Student: The target is maltose O-acetyltransferase from Bacteroidales.

Target sequence: MNETKKDIIKMMRNGEPVSMADPDYATAAAVIAETWKKCEEINCVPNSFAELHDVIVEKLGIALPKSSNIVQPFHIDMASGLEIGENVFINYNCSMMSCGGIIIEDNVQIGPNVMLVTTNHDFTKREWVLHKPITIKKGAWIGGRSLILPGVTIGKNAVVAGGAVVTKDVEPNTIVGGNPAKVIKRL

Starting minibinder sequence: SGMTEAERDQLARQYLQQIQQALNAEDFDRAGELANEFLDKGFNNPELKFQHSMLIEEFMAKWLAAQ

Backbone model:
């Protein structure tokens, strides 16, 4: 390919604005569609806990450490955007819109029905998408039904109470909750 | 630590029981300490790790209700 063809996936990861009307967007769209298909294939089969780790690695190509688990059903937009450390547990019904990059560090616990979103649209030019990464630092606990918005860092050992909508970075060693999430307690 | 996997599973179940007991007593400091010790032990059994994850959810719900 010559240098005039955009690397859309790299642009997403770097937070560069991308237009879905750009002909080059098709490369990212194809990856997203294929990733969704693989998630569906996994989710439609009642895999045992013992089998599920290897099924995820084989079908999605995610470098998931043996010490880490993702419980089905789940959805991931882009496998290459998801980095998972050791001893991570991600419970069922989670959605990881990972085109902007999601880093989950060691010992993170994520409850059921959590949504991690790295994608947004420009409010006035809606065909334009903007991505900001999410980082969940070591030892954090993310309570069930929480929504983590683009660009948020969850600090080391932080706790996100269930049902929270996290719009801003969470300091290390704090508990946040509510919508929008606010500090409840410092640990 | 030189433990077999069966012995590690038994230890993991003991932690889960103690976490549940602490939660039933609303001893949140103890429940949190035990929940983190479970993680530090690096247990391998995914079913027991799932049970731990659900206890973390119960912990958060009970703690929030007590505020």
């Amino acid at each position: 390919m010559n240098e005039t063809k955009k690397d859309i996936i790299k642009m997403m990861r770097n937070g560069e604005p991308v237009s879905m009307a750009d002909p080059d967007y098709a490369t990212a769209a194809a990856v997203i569609a294929e990733t969704w298909k693989k998630c569906e294939e996994i989710n439609c089969v009642p895999n045992s806990f013992a089998e599920l780790h290897d099924v995820i690695v084989e079908k999605l190509g995610i470098a998931l450490p043996k010490s880490s688990n993702i419980v089905q059903p789940f959805h991931i937009d882009m496998a290459s955007g998801l980095e998972i450390g050791e001893n991570v547990f991600i419970n069922y019904n989670c959605s990881m819109m990972s085109c902007g990059g999601i880093i989950i560090e060691d010992n993170v616990q994520i409850g059921p029905n959590v949504m991690l979103v790295t994608t947004n649209h420009d409010f006035t030019k809606r065909e334009w998408v903007l991505h900001k990464p999410i980082t969940i630092k070591k030892g954090a606990w993310i309570g069930g039904r929480s929504l983590i918005l683009p660009g948020v860092t969850i600090g080391k050992n932080a706790v996100v109470a269930g049902g929270a909508v996290v719009t801003k970075d969470v300091e290390p060693n704090t508990i946040v909750g509510g919508n929008p999430a606010k500090v409840i307690k410092r640990l | 630590s030189g433990m077999t996997e069966a012995e590690r599973d038994q230890l993991a179940r003991q932690y889960l029981q103690q976490i549940q007991q602490a939660l039933n007593a609303e001893d949140f400091d103890r429940a949190g300490e035990l929940a983190n010790e479970f993680l530090d032990k690096g247990f391998n059994n995914p079913e027991l790790k799932f049970q731990h994850s659900m206890l973390i959810e119960e912990f958060m719900a009970k703690w929030l209700a007590a505020q």

Tutor: All structures and binding effects here are computed rather than measured, and could be mistaken.

Student: Might the binder's Ser53Thr mutant be expected to bind the target more poorly?

Tutor: Yes, far poorer binding is expected. Ser53, in the binder's third helix, rests against target Phe89 and hydrogen-bonds to Asn91. With threonine, no reliable bound arrangement emerges. The hydroxyl is still there, so the added methyl branch may crowd a tight spot.

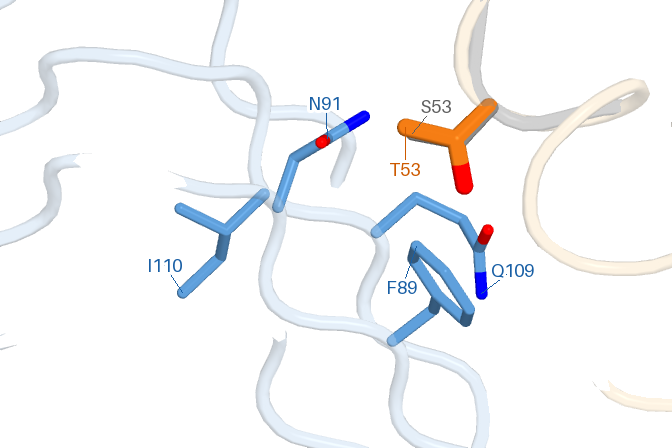
Ser53Thr is overlaid on the template's pose near target Phe89 and Asn91, with the old side chain gray, the new one orange and target residues blue. Here and below, any dashes link polar atoms that lie close in one sampled model; the description keeps to bonds found in a majority of the models.

Student: What's the binding outcome of Ser53Asn?

Tutor: A large predicted reduction. Asparagine can form hydrogen bonds too, yet this mutant cannot be placed with confidence. Like threonine, it is bigger than serine, which suggests there is little spare room beside target Phe89 and Asn91.

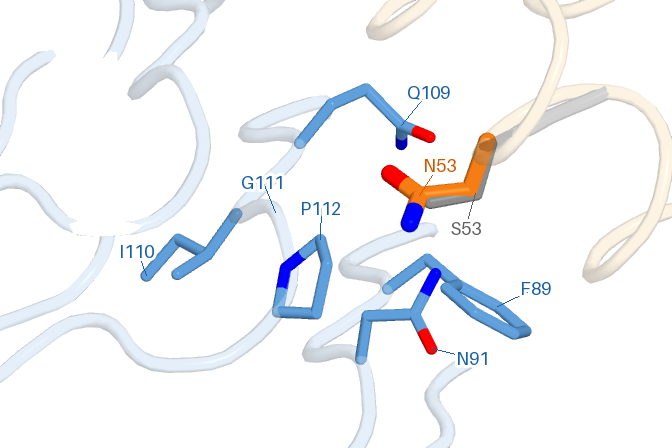
Ser53Asn is overlaid on the template's pose beside target Phe89, Asn91 and Gln109.

Student: Were the binder to carry Ser53Asn/Glu57Asp, how would it fare?

Tutor: Likely far worse than the template, which is still the starting design. Glu57, a helical turn beyond Ser53, lies against target Pro112 and Gly143 and hydrogen-bonds to the backbone of Gly144. The double mutant has no dependable pose. Ser53Asn alone is already very damaging, so aspartate's share is unclear.

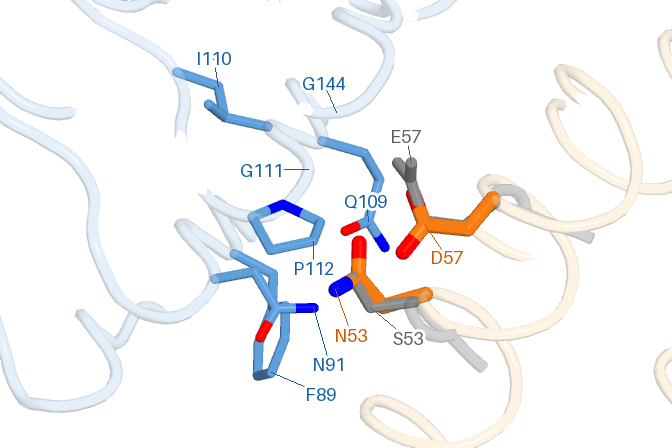
Ser53Asn/Glu57Asp is shown with target Phe89, Asn91, Pro112 and Gly144.

Student: Does Lys49Leu hurt binding?

Tutor: Yes, it is predicted to hurt badly. From the third helix, binder Lys49 hydrogen-bonds to target Asn69 and the backbone of Ser67 while leaning on Phe89. How the mutant would sit is unresolved. Leucine is shorter and has no amino group, so it presumably forfeits those polar anchors.

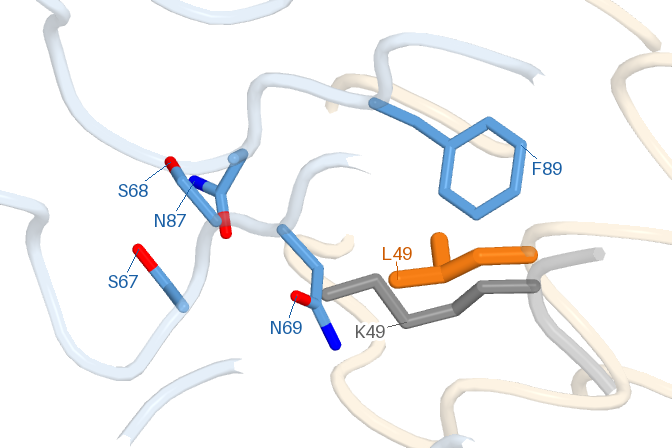
Lys49Leu is shown with target Ser67, Asn69 and Phe89.

Student: Should we expect poorer binding from Phe50Ile?

Tutor: Yes, it should be much poorer. Binder Phe50, also in the third helix, nestles among target Phe49, Phe89, Asn91 and Tyr92. Isoleucine yields no convincing complex. A flat ring probably fits this largely aromatic patch in a way a short, branched side chain cannot.

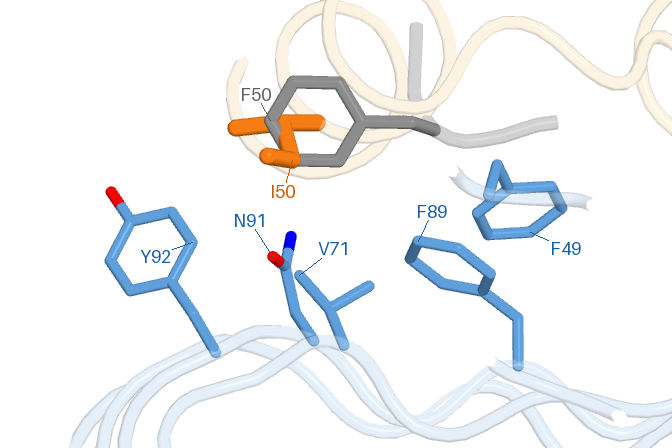
Phe50Ile is shown among target Phe49, Phe89, Asn91 and Tyr92.

Student: What comes of Phe50Asn/Leu64Tyr?

Tutor: A steep drop in predicted binding. The binder's placement becomes uncertain. Leu64, near the end of the third helix, only grazes target Ile184 in the template, so putting a small polar amide in place of the Phe50 ring is the likelier cause, though the effects aren't separated.

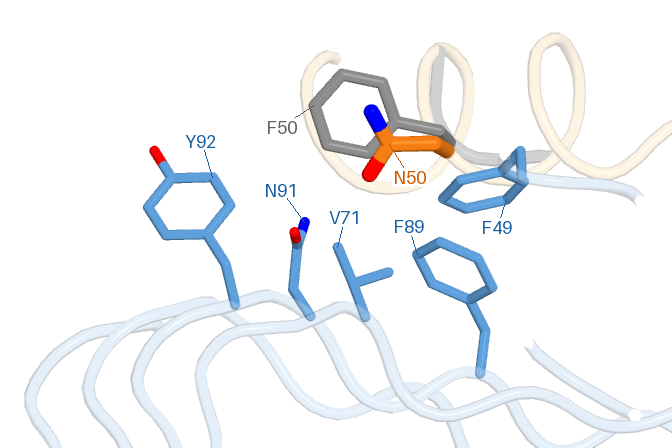
Phe50Asn is shown with target Phe49, Val71, Phe89 and Tyr92.

Student: How would Glu57Asp alone fare against the template?

Tutor: Likely far worse, and without a trustworthy pose. Aspartate keeps the charge but is one methylene shorter. That points to reach: it may be unable to lie along target Pro112 and meet the Gly144 backbone as glutamate does.

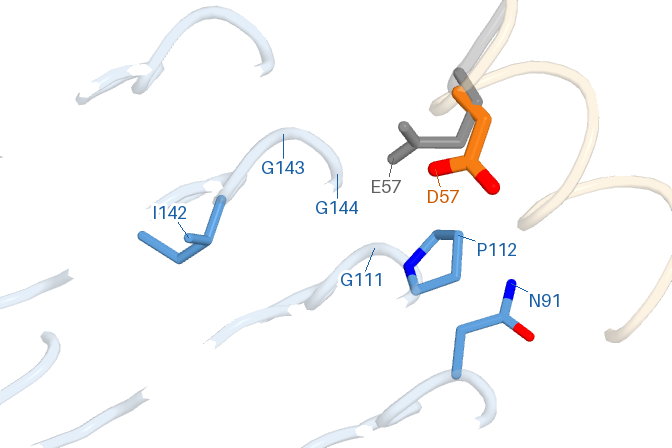
Glu57Asp is shown beside target Pro112, Gly143 and Gly144.

Student: Does Leu39Ala/Leu64Tyr weaken binding?

Tutor: Yes, severely, according to the prediction. Leu39, in the binder's second helix, touches target Gln109, and its backbone hydrogen-bonds to Asn87. The mutant settles into no clear position. Alanine may give up useful packing, or tyrosine may be too bulky near target Ile184, but neither mutation is tested alone.

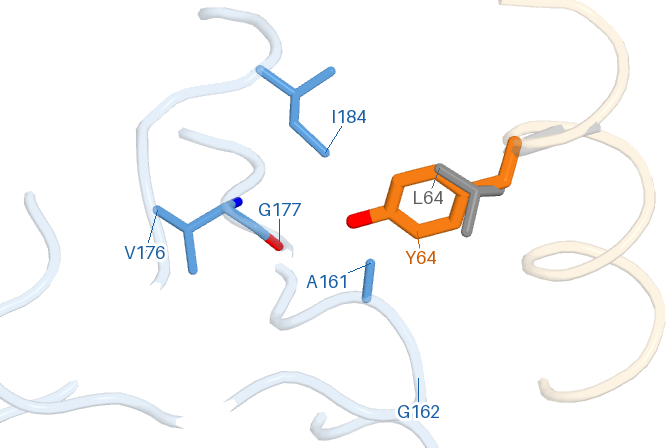
Leu64Tyr is overlaid on the template's pose near target Ala161, Gly162 and Ile184.

Student: Might Ala35Met/Phe50Thr bind more poorly?

Tutor: Yes, much weaker binding is expected. Ala35, in the second helix, sits against target Trp141 in the template, while the mutant's contacts can't be reliably assigned. Methionine could crowd that spot, and threonine could underfill the aromatic patch around binder position 50. Either or both may be responsible.

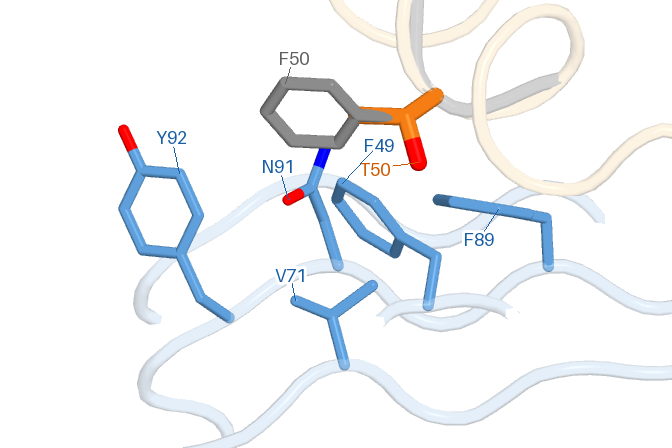
Phe50Thr is overlaid on the template's pose among target Phe49, Phe89 and Tyr92.

Student: What's the outcome of Pro46Val?

Tutor: A predicted improvement. Pro46, early in the third helix, touches target Phe49. Valine keeps that contact and also reaches Asn69, so its branched side chain may cover this surface more fully. This mutant becomes the template.

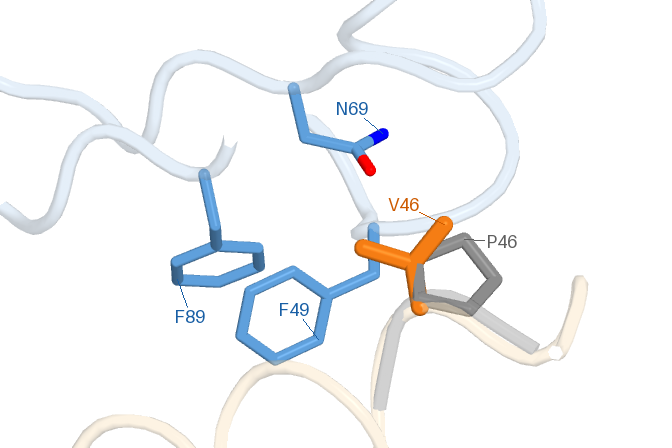
Pro46Val is shown with target Phe49, Asn69 and Phe89.

Student: Were this template to carry Glu57Gly, how would it do?

Tutor: Likely much worse. Glycine has no side chain to rest on target Pro112 or bond to the Gly144 backbone, and no well-defined complex is predicted. Its flexibility may also loosen the binder's helix.

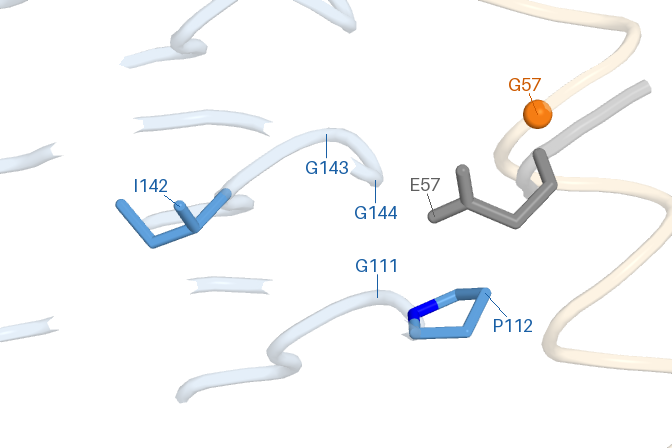
Glu57Gly is shown near target Pro112, Gly143 and Gly144.

Student: Does Ile56Met hurt?

Tutor: No, it should help binding. Ile56, midway along the third helix, contacts target Gln109 and Trp141, and methionine keeps only Trp141. Elsewhere, binder Met60 gains contact with target Ala161, while binder Ala35 loses touch with Trp141. An unbranched side chain may let the helix settle differently, but the contacts alone don't explain the gain. Met56 joins Val46 in the template.

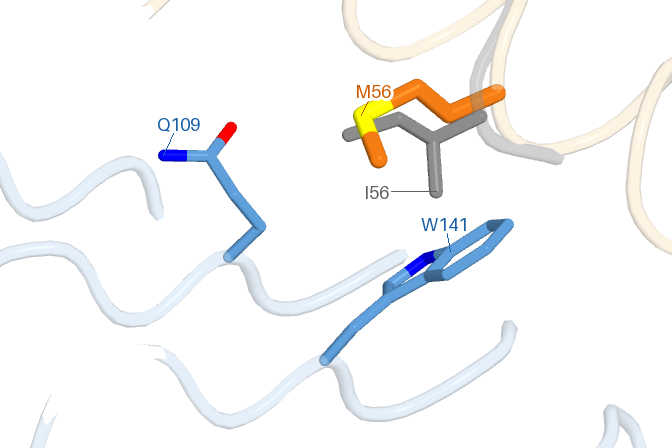
Ile56Met is shown with target Gln109 and Trp141.

Student: Would you expect Phe50Leu to bind less well?

Tutor: Yes, poorer binding is expected. Leucine still meets target Phe49 and Phe89 but loses Asn91 and Tyr92. A hydrophobic side chain seems able to hold part of the patch, whereas the ring spans it. The loss is milder than with isoleucine, although the templates differ too.

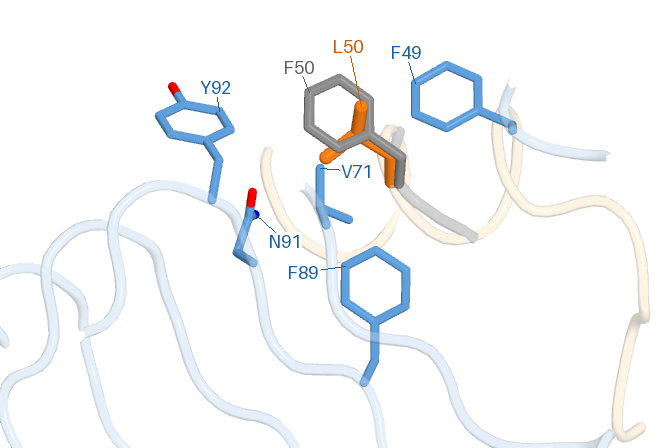
Phe50Leu is shown among target Phe49, Phe89, Asn91 and Tyr92.

Student: What does Glu57Met do to binding?

Tutor: A reduction is predicted. Methionine preserves the packing against target Pro112 but loses the hydrogen bond to the Gly144 backbone. Taken with aspartate and glycine, this suggests the position needs both length and a good hydrogen-bond acceptor at the tip.

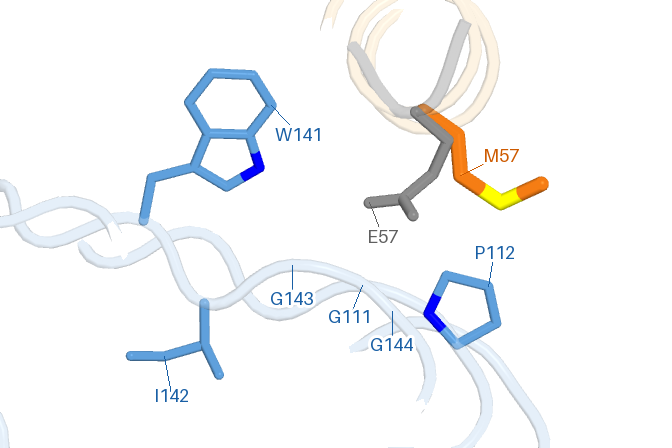
Glu57Met is shown beside target Pro112, Trp141 and Gly144.

Student: If the binder carried Val46Pro, how would it compare with the template?

Tutor: Likely worse. Restoring proline keeps the contact with target Phe49 and drops the one with Asn69. The preference for valine therefore holds with Met56 present, and Val46 stays.

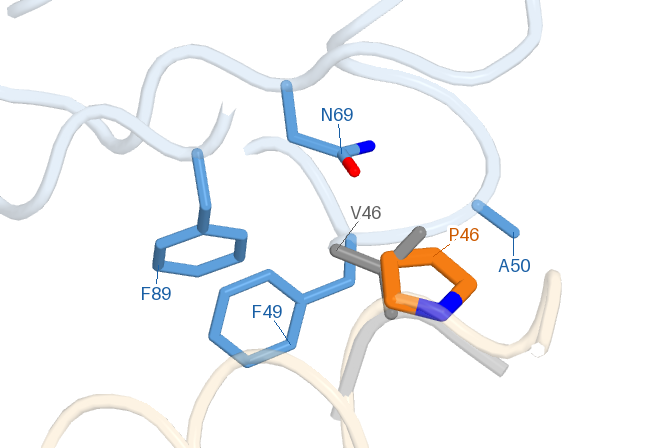
Val46Pro is shown with target Phe49, Asn69 and Phe89.

Student: Does Phe50Leu/Trp63Tyr harm binding?

Tutor: Yes, modelled binding weakens. Leu50 again loses target Asn91 and Tyr92. Late in the third helix, Trp63 lies against target Ile175, Ile184 and Lys185, and tyrosine exchanges that packing for a hydrogen bond to Lys185. Since Phe50Leu is unfavorable alone, we can only say that tyrosine doesn't rescue it.

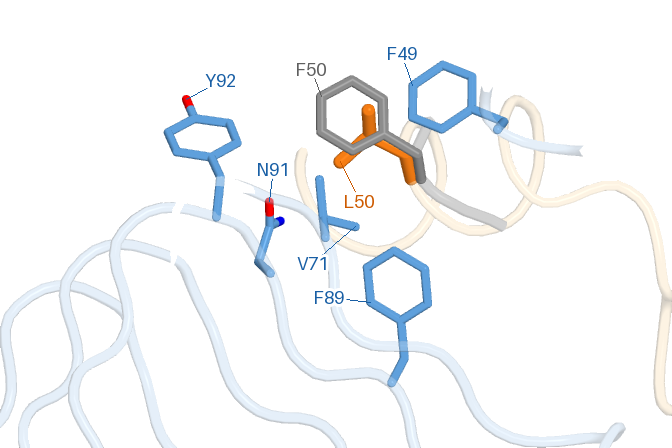
Phe50Leu is shown with target Phe49, Val71, Phe89 and Tyr92.

Student: Might Gly32Phe/Leu39Met be expected to bind more poorly?

Tutor: No, it should bind better. Both sites are in the second helix. Gly32 has no lasting contact with the target, whereas phenylalanine reaches target Trp141, Val159 and Leu187, plausibly burying hydrophobic surface. Met39 keeps leucine's contact with target Gln109, adds Asn107, and regains the backbone hydrogen bond to Asn87 seen in the starting design. Neither mutation can be credited alone, and both enter the template.

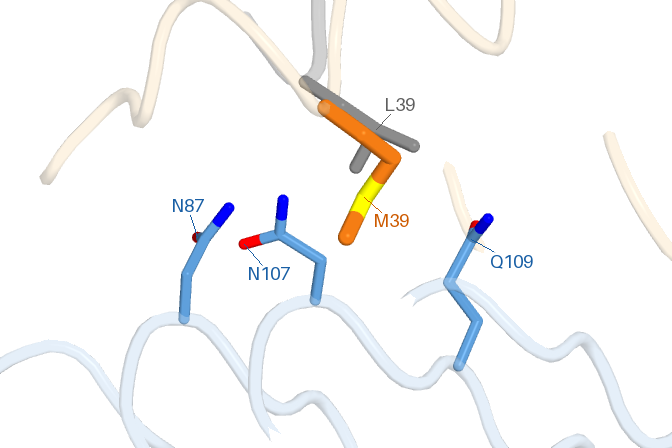
Leu39Met is shown with target Asn87, Asn107 and Gln109.

Student: What's the binding outcome of Lys49Met/Met54Glu?

Tutor: A predicted reduction. Met49 stays against target Phe89 but loses lysine's hydrogen bonds to Ser67 and Asn69. Further along the third helix, Glu54 trades methionine's packing on target Tyr92 for a hydrogen bond to Asn91, and binder His52 gains one to target Gln109. The new bonds apparently don't repay the losses. That fits Lys49Leu, though Met54Glu may contribute as well. The template is unchanged.

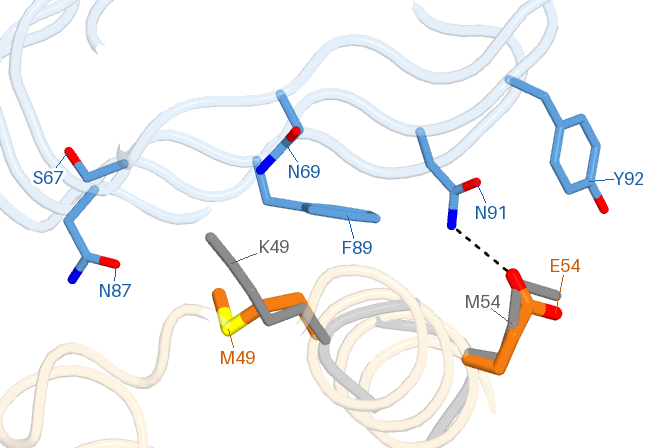
Lys49Met/Met54Glu is shown with target Ser67, Asn69, Phe89, Asn91 and Tyr92.

Student: Which design comes out best overall?

Tutor: The one carrying Gly32Phe/Leu39Met/Pro46Val/Ile56Met. It is predicted to bind far better than the starting design, with a confidently modelled interface.

Its sequence is: SGMTEAERDQLARQYLQQIQQALNAEDFDRAFELANEFMDKGFNNVELKFQHSMLMEEFMAKWLAAQ

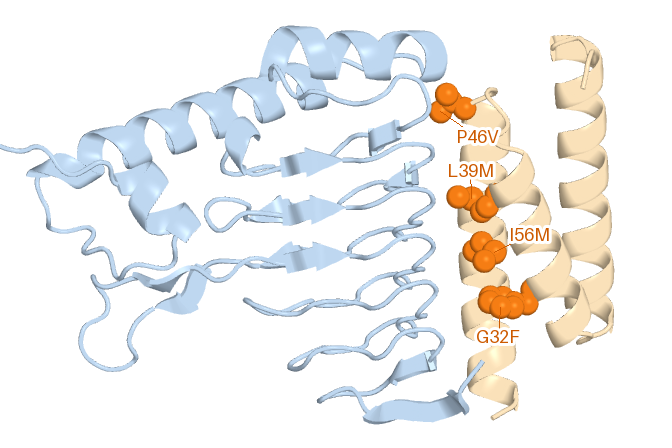
The whole final complex is shown with the target pale blue, the binder pale orange and the side chains that differ from the start as orange spheres.

Student: So what does this target want from a binder?

Tutor: The predictions favor a third helix that combines aromatic packing with well-placed hydrogen bonds. Binder position 50 does best as phenylalanine, spanning target Phe49, Phe89, Asn91 and Tyr92. Position 49 favors lysine, whose long chain and amino group reach target Ser67 and Asn69. Position 53 favors a small serine beside target Asn91, and position 57 a glutamate long enough to meet the target's Gly144 backbone.

Around that core, they favor hydrophobic side chains: valine at 46, methionine at 56, and phenylalanine at 32 together with methionine at 39. Target Trp141 is a hub, touched by binder Phe32, Met56, Phe59 and Met60, while binder Trp63 extends the interface to target Ile175. Positions 59, 60 and 63 are never varied alone, so their preferences are less certain.

The predictions argue against enlarging Ser53, shortening Glu57, removing the polar tips of Lys49 or Glu57, replacing the Phe50 ring with a smaller side chain, or returning to proline at 46. A hydrogen bond gained elsewhere should not be assumed to make up for such losses.